The target was the quinol monooxygenase YgiN from Bacteroidota, possibly a single domain of the protein. The site was a helical stretch and the loop that follows it, a surface rich in alanine and proline.

Target sequence: MHIYLTAFIKAAPGKEAALKDFLLNMVSESKKEAACLRYDLQEEVGQPGSFIFHELWESEEGLTAHNSTPHIKAFAAEAPNLLGAPVQIIKGHLVTK

The binder was a 122-residue nanobody, which began as: EVQLQASGGGLVQAGGSLRLSCAASGSDYFRYSMAWYRQSPGKERELVAKSEFGRTNYADSVKGRFTISNDAAKNTVDLQMNSLKPEDTAVYYCNAQVAPFPSPNDEYYDVWGQGTQVTVSS

This is the structural model for those sequences.
């Protein structure tokens, strides 16, 4: 069962560019994962430093493995330096045909 | 489960410096709020320094002398203590608020480390 995931990530004040650069590298690394079918990063219009991930994972197992990768562990370790709010994550299943 | 391990305490002369470290074990967790508390004999545990979402807060008694920082490479939260005074003598405890991935609200909780003794001789 494919897993759709939307994440909201907001930079701490003054960390907008640093977070963006970090997330772009995380996109590059995440796309190398075989289970990663989509890993799109958007920045909210008019809100520098407010980022949105749209992700698609082949399976729950693939998403679980993703959360243990070095690039996600690096993000978790940098989060205290870069984030201005808790990461919000919403997992969904497709309901359209 | 996340566990915190504080280290770096010891005996130091007044005016000296110490650096405390709080290492987090485990993975797959965000650490959003990280703090150092201290407790002197006969007193309640008090906040010393807190780091949360790009903001830092310090107890008035330590401002300008103590600095809290996150060392992402070591996965530690450090407290640099300069210009130490006998009044800083206490057991120091680290604390973090953590959320696992994915981050459901009902798993957001505090974790405490074991204390490390700091003794400042006059």
């Amino acid at each position: 069962m494919h897993i759709y995931l939307t994440a909201f990530i907001k930079a701490a004040p003054g960390k907008e560019a640093a977070l963006k650069d970090f997330l772009l590298n995380m996109v590059s690394e995440s796309k190398k994962e075989a289970a990663c079918l989509r890993y799109d990063l958007q920045e909210e219009v008019g809100q520098p430093g407010s980022f949105i991930f749209h992700e698609l994972w082949e399976s729950e197992e693939g998403l679980t493995a993703h959360n243990s990768t070095p690039h996600i562990k690096a993000f978790a370790a940098e989060a205290p330096n870069l984030l201005g709010a808790p990461v919000q994550i919403i997992k969904g299943h497709l309901v359209t045909k | 489960e996340v566990q915190l391990q504080a280290s770096g305490g010891g005996l130091v002369q007044a005016g000296g410096s110490l650096r405390l470290s709080c290492a987090a074990s485990g993975s797959d967790y965000f650490r959003y709020s990280m703090a150092w508390y201290r407790q002197s004999p006969g007193k309640e545990r008090e906040l010393v320094a807190k780091s949360e979402f790009g903001r830092t807060n310090y107890a008035d008694s330590v401002k300008g002398r103590f600095t809290i920082s996150n060392d992402a490479a070591k996965n530690t939260v450090d407290l640099q203590m300069n210009s130490l005074k006998p009044e800083d003598t206490a057991v120091y405890y680290c604390n973090a608020q953590v959320a696992p991935f994915p981050s459901p609200n009902d798993e957001y909780y505090d974790v405490w480390g074991q204390g490390t003794q700091v003794t400042v001789s006059s």

All structures and binding outcomes here were computed predictions, and none was measured. Residues are numbered sequentially along each chain, not by an antibody scheme.

At the start, all three of the binder's variable loops (CDRs) met the target. In CDR1, Phe30 lay against target Phe75, Ala76 and Val87, Tyr32 against Pro86, and Met34 against Pro80. Phe53 in CDR2 covered target Gly84 through Pro86, and Phe101 in CDR3 met Asn67 and Ile72. From the framework, Asn70 touched target Pro80 and Asn81, and Ala72 touched Ala77 and Glu78. Every mutation below was made in the binder.

Adding Tyr108 to Gly, in CDR3, left predicted binding about the same. The tyrosine had only grazed target Pro86 and glycine made no lasting contact, so the ring apparently contributed little. The starting design was kept.

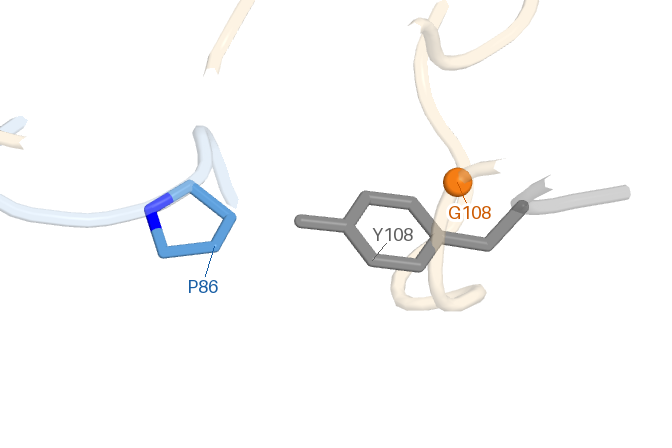
Tyr108 to Gly near target Pro86, with the old side chain gray, the new one orange and target residues blue. Only one of the repeated predictions is pictured each time, with dashes for its possible hydrogen bonds; the text goes by what most predictions agree on, which may be fewer bonds.

With Asp28 to Asn, Tyr29 to Val and Tyr32 to Leu in place in CDR1, modelled engagement was worse than for the best design so far. Position 28 traded light contact with target Asn67 and Ser68 for packing against Lys73, and position 29 still brushed Ala76. Leu32 lost both the contact with target Pro86 and the tyrosine's hydrogen bond to the Val87 backbone, a plausible cause that was not isolated.

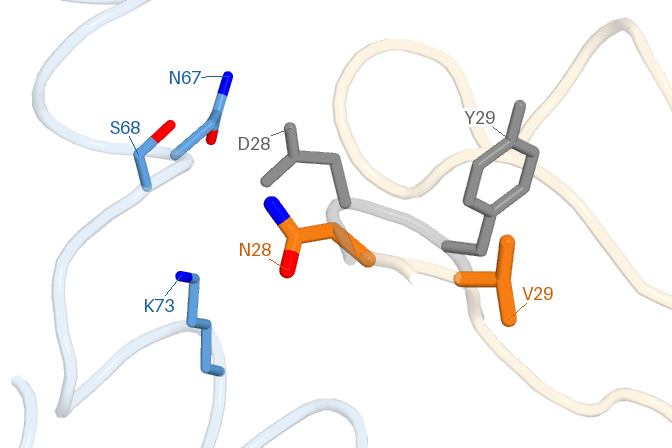
Asp28 to Asn and Tyr29 to Val, with target Asn67, Ser68 and Lys73.

When Ser27 to Val in CDR1 and Phe53 to Ile were applied, predicted binding weakened sharply, and the binder could not be placed reliably. Ser27 had made no stable contact, so suspicion fell on position 53, where branched isoleucine may have covered the target's Gly84 to Pro86 loop less well than a flat ring.

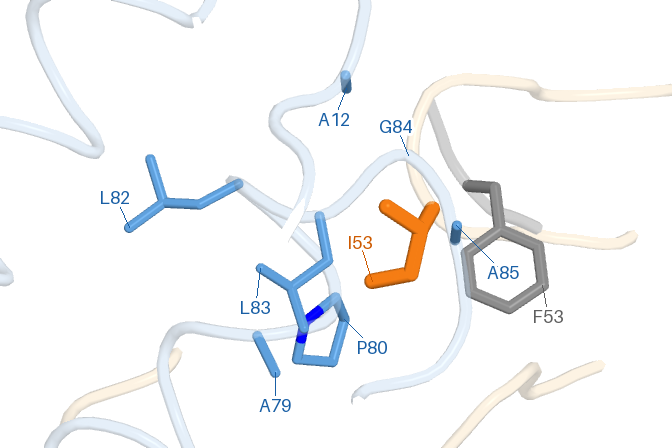
Phe53 to Ile overlaid on the earlier pose, near target Pro80, Leu83, Gly84 and Ala85.

Once Asp28 to Gly was made, the binder was expected to grip about as tightly as the best design so far. Only faint contacts with target Asn67 and Ser68 disappeared. The variant was set aside.

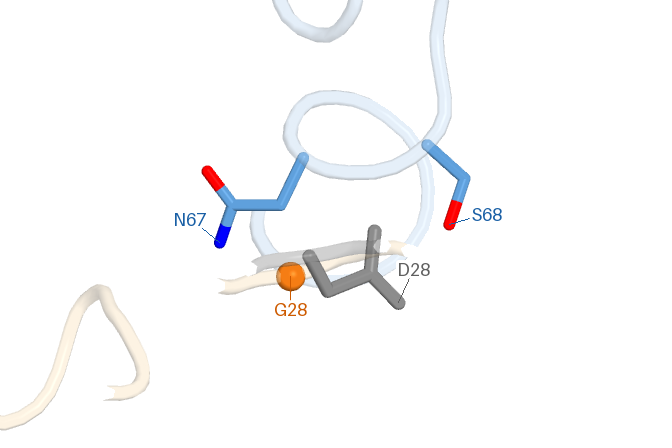
Asp28 to Gly beside target Asn67 and Ser68.

As a result of Asp28 to Gln, Tyr32 to Phe and Phe53 to Tyr, predicted affinity fell. Gln28 gained packing against target Asn67 and a hydrogen bond to Ser68, while Tyr53 kept the loop contacts. Phe32 still rested on target Pro86 but made no hydrogen bond to Val87. Removing a hydroxyl at 32 or adding one at 53 may have outweighed the new contacts.

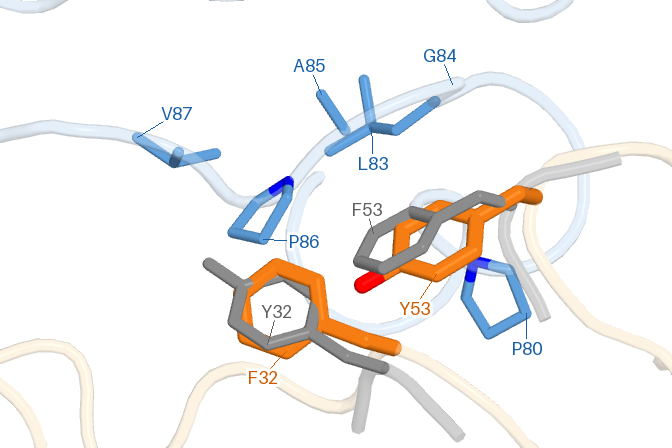
Phe53 to Tyr and Tyr32 to Phe, with target Pro80 and Leu83 through Val87.

With Phe53 to Leu and Phe101 to Gln installed, the variant was predicted to be a far inferior binder, with no dependable placement. One ring had covered the target loop and the other Asn67 and Ile72. Smaller or more polar replacements probably loosened both patches, though their effects could not be separated.

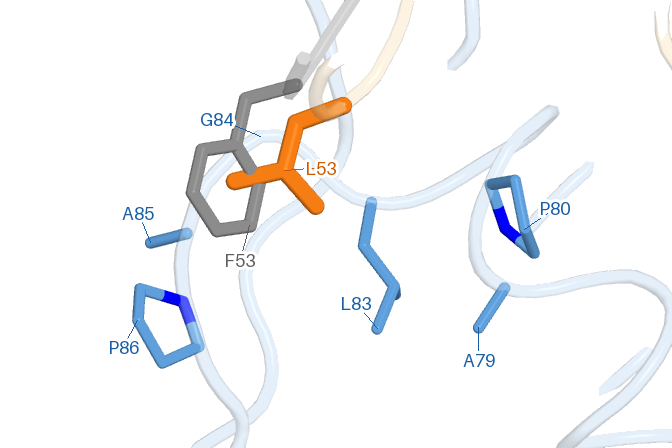
Phe53 to Leu overlaid on the earlier pose, near target Ala79, Pro80 and Leu83 through Pro86.

Adding Ser27 to Thr and Tyr29 to Phe made little difference to computed binding. Position 27 still had no regular partner, and the ring at 29 still skimmed target Ala76. These conservative changes at the edge of the interface were not kept.

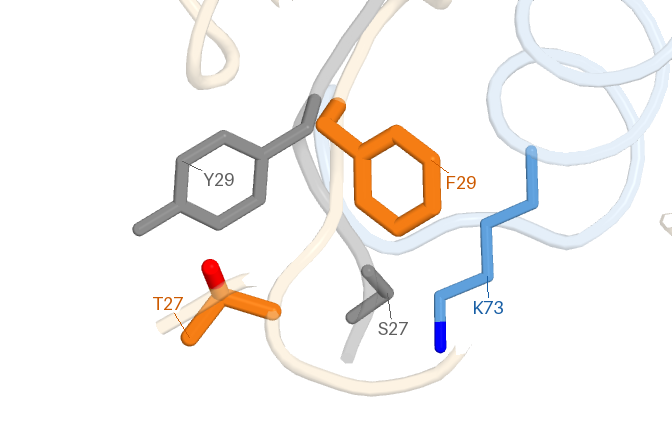
Tyr29 to Phe and Ser27 to Thr, with target Lys73.

With Pro102 to Gly and Pro104 to Ala in place in CDR3, the target was predicted to be engaged better than before. Direct contacts did not explain this: Pro102 had only grazed target Asn67 and Ile89, and neither Pro104 nor the replacements made steady contact. Proline restricts the backbone, so removing two may have let the loop settle more comfortably. This variant became the best design so far.

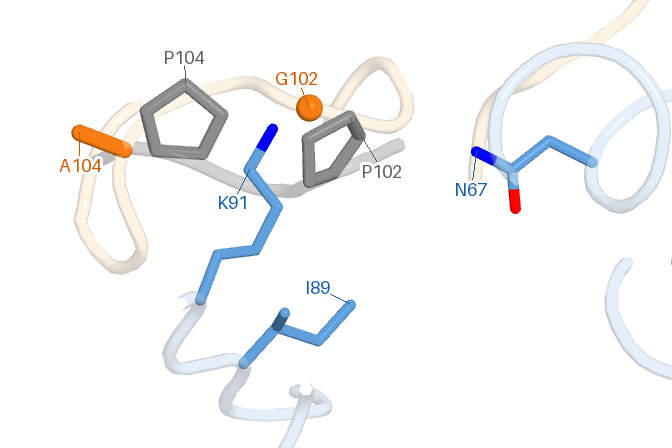
Pro102 to Gly and Pro104 to Ala, with target Asn67, Ile89 and Lys91.

When Phe30 to Arg was applied to that design, modelled binding weakened greatly, and no reliable complex emerged. The phenylalanine had nestled among target Phe75, Ala76 and Val87. This nonpolar patch presumably offered nothing to compensate for burying a charge, and here the loss could be assigned to one position.

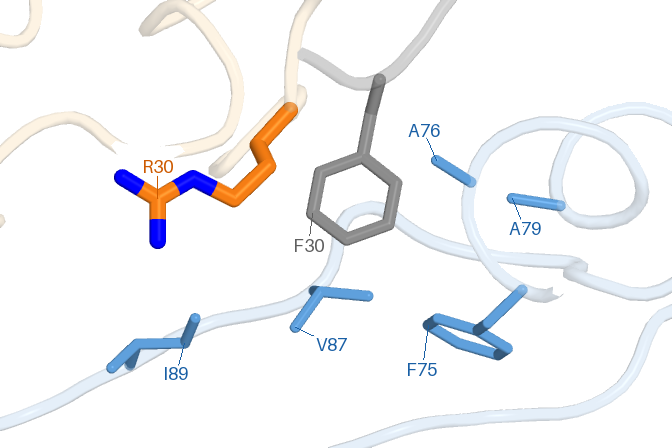
Phe30 to Arg among target Phe75, Ala76, Ala79, Val87 and Ile89.

Once Arg31 to Lys and Tyr32 to Asn in CDR1 and Arg55 to Lys in CDR2 were made, the expected grip was tighter than that of the best design so far. Lys31 kept a light touch on target Pro80 but lost one on Ala77, and position 55 still made no lasting contact. Asn32 only brushed target Pro86 and gave up the Val87 hydrogen bond, which was evidently dispensable here. The thinner contacts did not account for the gain. All three mutations were carried forward.

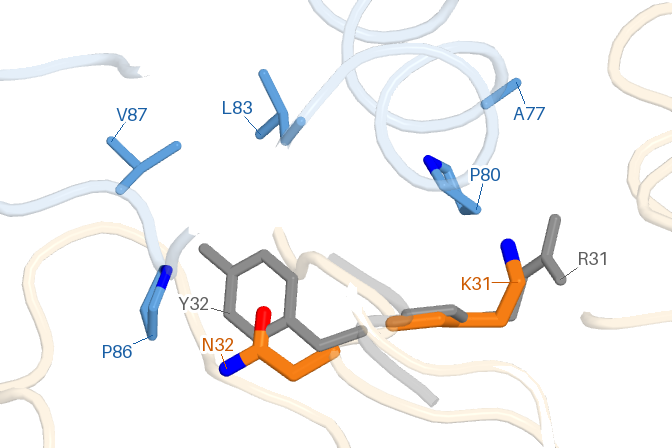
Tyr32 to Asn and Arg31 to Lys, with target Ala77, Pro80, Pro86 and Val87.

As a result of Asn32 to Met, much predicted affinity was lost. Yet methionine packed against target Pro86, which asparagine had hardly reached, so added contact was no guide. Leucine and phenylalanine here had also appeared in poorer variants, suggesting that the position preferred a polar group, which tyrosine and asparagine both carry.

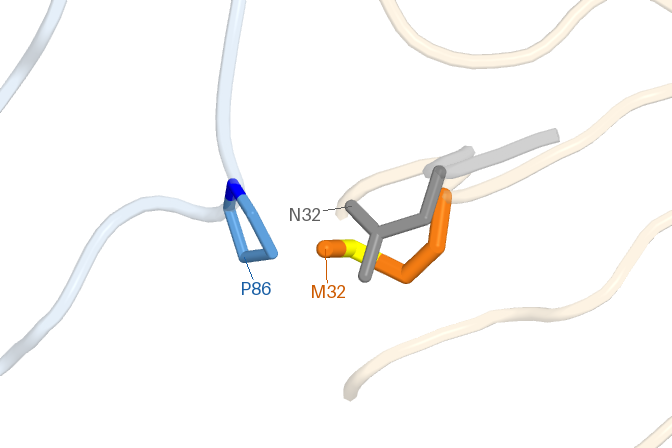
Asn32 to Met beside target Pro86.

With Asp28 to Ala and Met34 to Ser installed, the binder was computed to be much inferior and could not be positioned with confidence. In the best design so far, Asp28 lay against target Asn67 and Met34 against Pro80. Small, polar serine probably could not replace methionine on the proline ring, although the alanine may have contributed.

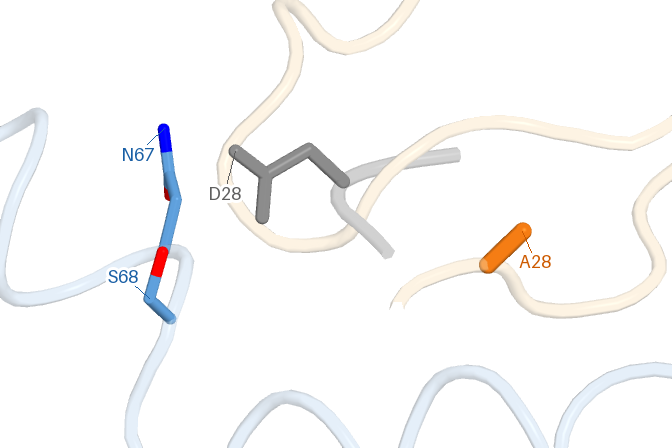
Asp28 to Ala overlaid on the earlier pose, with target Asn67 and Ser68.

Adding Phe30 to Leu, Met34 to Phe and Phe101 to Asn made predicted binding far weaker. Phe30 had been touching target Phe75, Ala76, Ala79 and Val87, Met34 had met Pro80, and Phe101 had spanned Asn67, Ile72 and Ala76. The binder shifted to a different pose in which none of the replacements held a contact, probably because too much of the hydrophobic fit had changed at once.

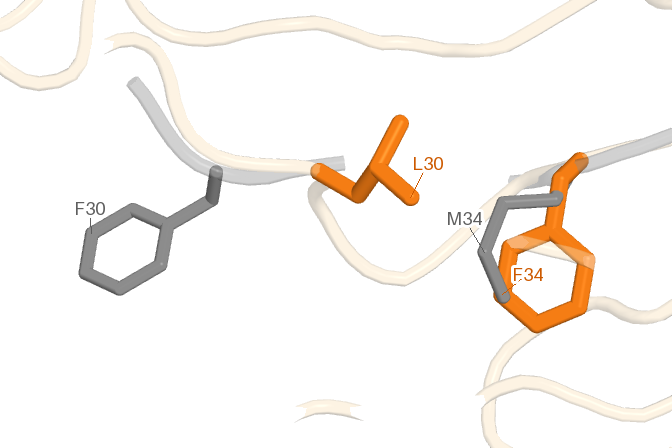
Phe30 to Leu and Met34 to Phe, with the old binder overlaid on the new pose and no target residue close enough to draw.

With Phe30 to Val, Phe101 to Gln and Tyr108 to Ile in place, modelled engagement was far worse than for the best design so far, and the binding geometry was uncertain. Three rings had gone, including Tyr108, which by then rested on target Pro86. Valine and isoleucine are hydrophobic but may have been too short, and glutamine likely suited target Ile72 poorly.

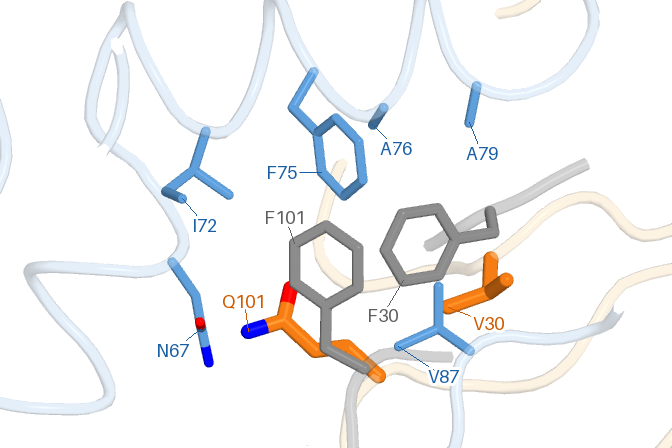
Phe30 to Val and Phe101 to Gln overlaid on the earlier pose, with target Asn67, Ile72, Phe75, Ala76 and Val87.

When Asp28 to Gly was applied to the best design so far, predicted binding strengthened. Contact between position 28 and target Asn67 faded to a light touch and binder Phe101 left Ala76, but binder Ser27 now packed against Lys73. Glycine's flexibility may have let CDR1 resettle. The same mutation had been neutral in the starting design, so its value apparently depended on the intervening changes. It was carried forward.

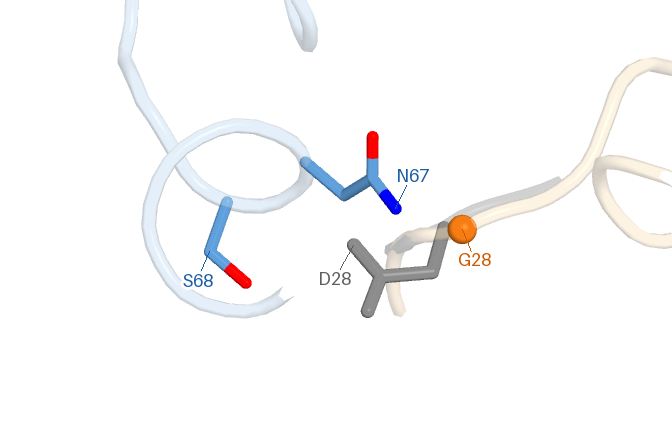
Asp28 to Gly, with target Asn67 and Ser68.

Once Ser27 to His, Tyr29 to Phe and Phe101 to Tyr were made, the binder was expected to grip more loosely than the best design so far. His27 reached target Ser68 as well as Lys73, Phe29 still grazed Ala76, and Tyr101 stayed on Asn67 and Ile72. These contacts left the decline unexplained. Phe29 had been tolerated earlier, which pointed tentatively to the bulk at 27 or the hydroxyl at 101.

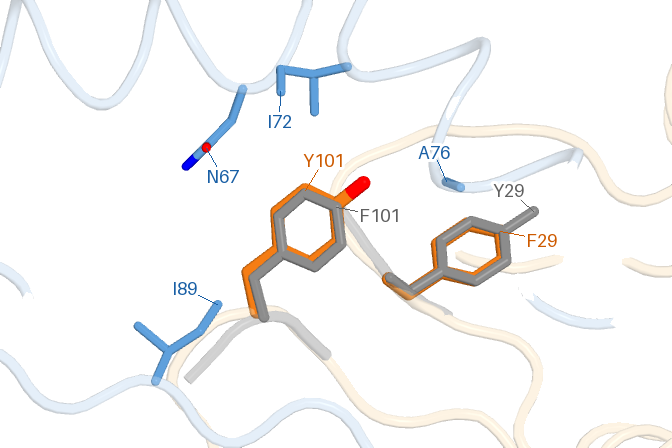
Phe101 to Tyr and Tyr29 to Phe, with target Asn67, Ile72, Ala76 and Ile89.

The best design overall carried Asp28 to Gly, Arg31 to Lys, Tyr32 to Asn, Arg55 to Lys, Pro102 to Gly and Pro104 to Ala. It was predicted to bind far better than the start, with a confidently modelled interface.

Final sequence: EVQLQASGGGLVQAGGSLRLSCAASGSGYFKNSMAWYRQSPGKERELVAKSEFGKTNYADSVKGRFTISNDAAKNTVDLQMNSLKPEDTAVYYCNAQVAPFGSANDEYYDVWGQGTQVTVSS

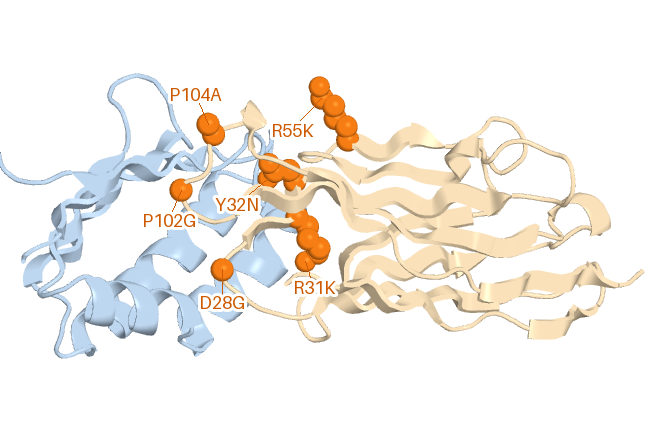
The final complex, with the target pale blue, the binder pale orange and side chains that differ from the start as orange spheres.

Against this target, the predictions favored a binder that kept its large nonpolar side chains: Phe30 on target Phe75, Ala76, Ala79 and Val87, Met34 on Pro80, Phe53 along Leu83 through Pro86, and Phe101 on Asn67 and Ile72. Every variant that altered one of these fared worse, although only Phe30 was changed alone. Binder Ser27 added contact with target Lys73. Framework Asn70, Ala72 and Asn75, which were never varied, lay along the target helix, where Asn70 hydrogen-bonded to Asn81 and the Ala77 backbone.

The predicted gains came from around these anchors: glycine at 28 once the other changes were present, the paired removal of prolines at 102 and 104, and asparagine at 32 together with lysines at 31 and 55. The predictions disfavored arginine at 30, methionine at 32, and combinations that made the anchors smaller or more polar. They also cautioned against choosing a mutation simply because it added a contact.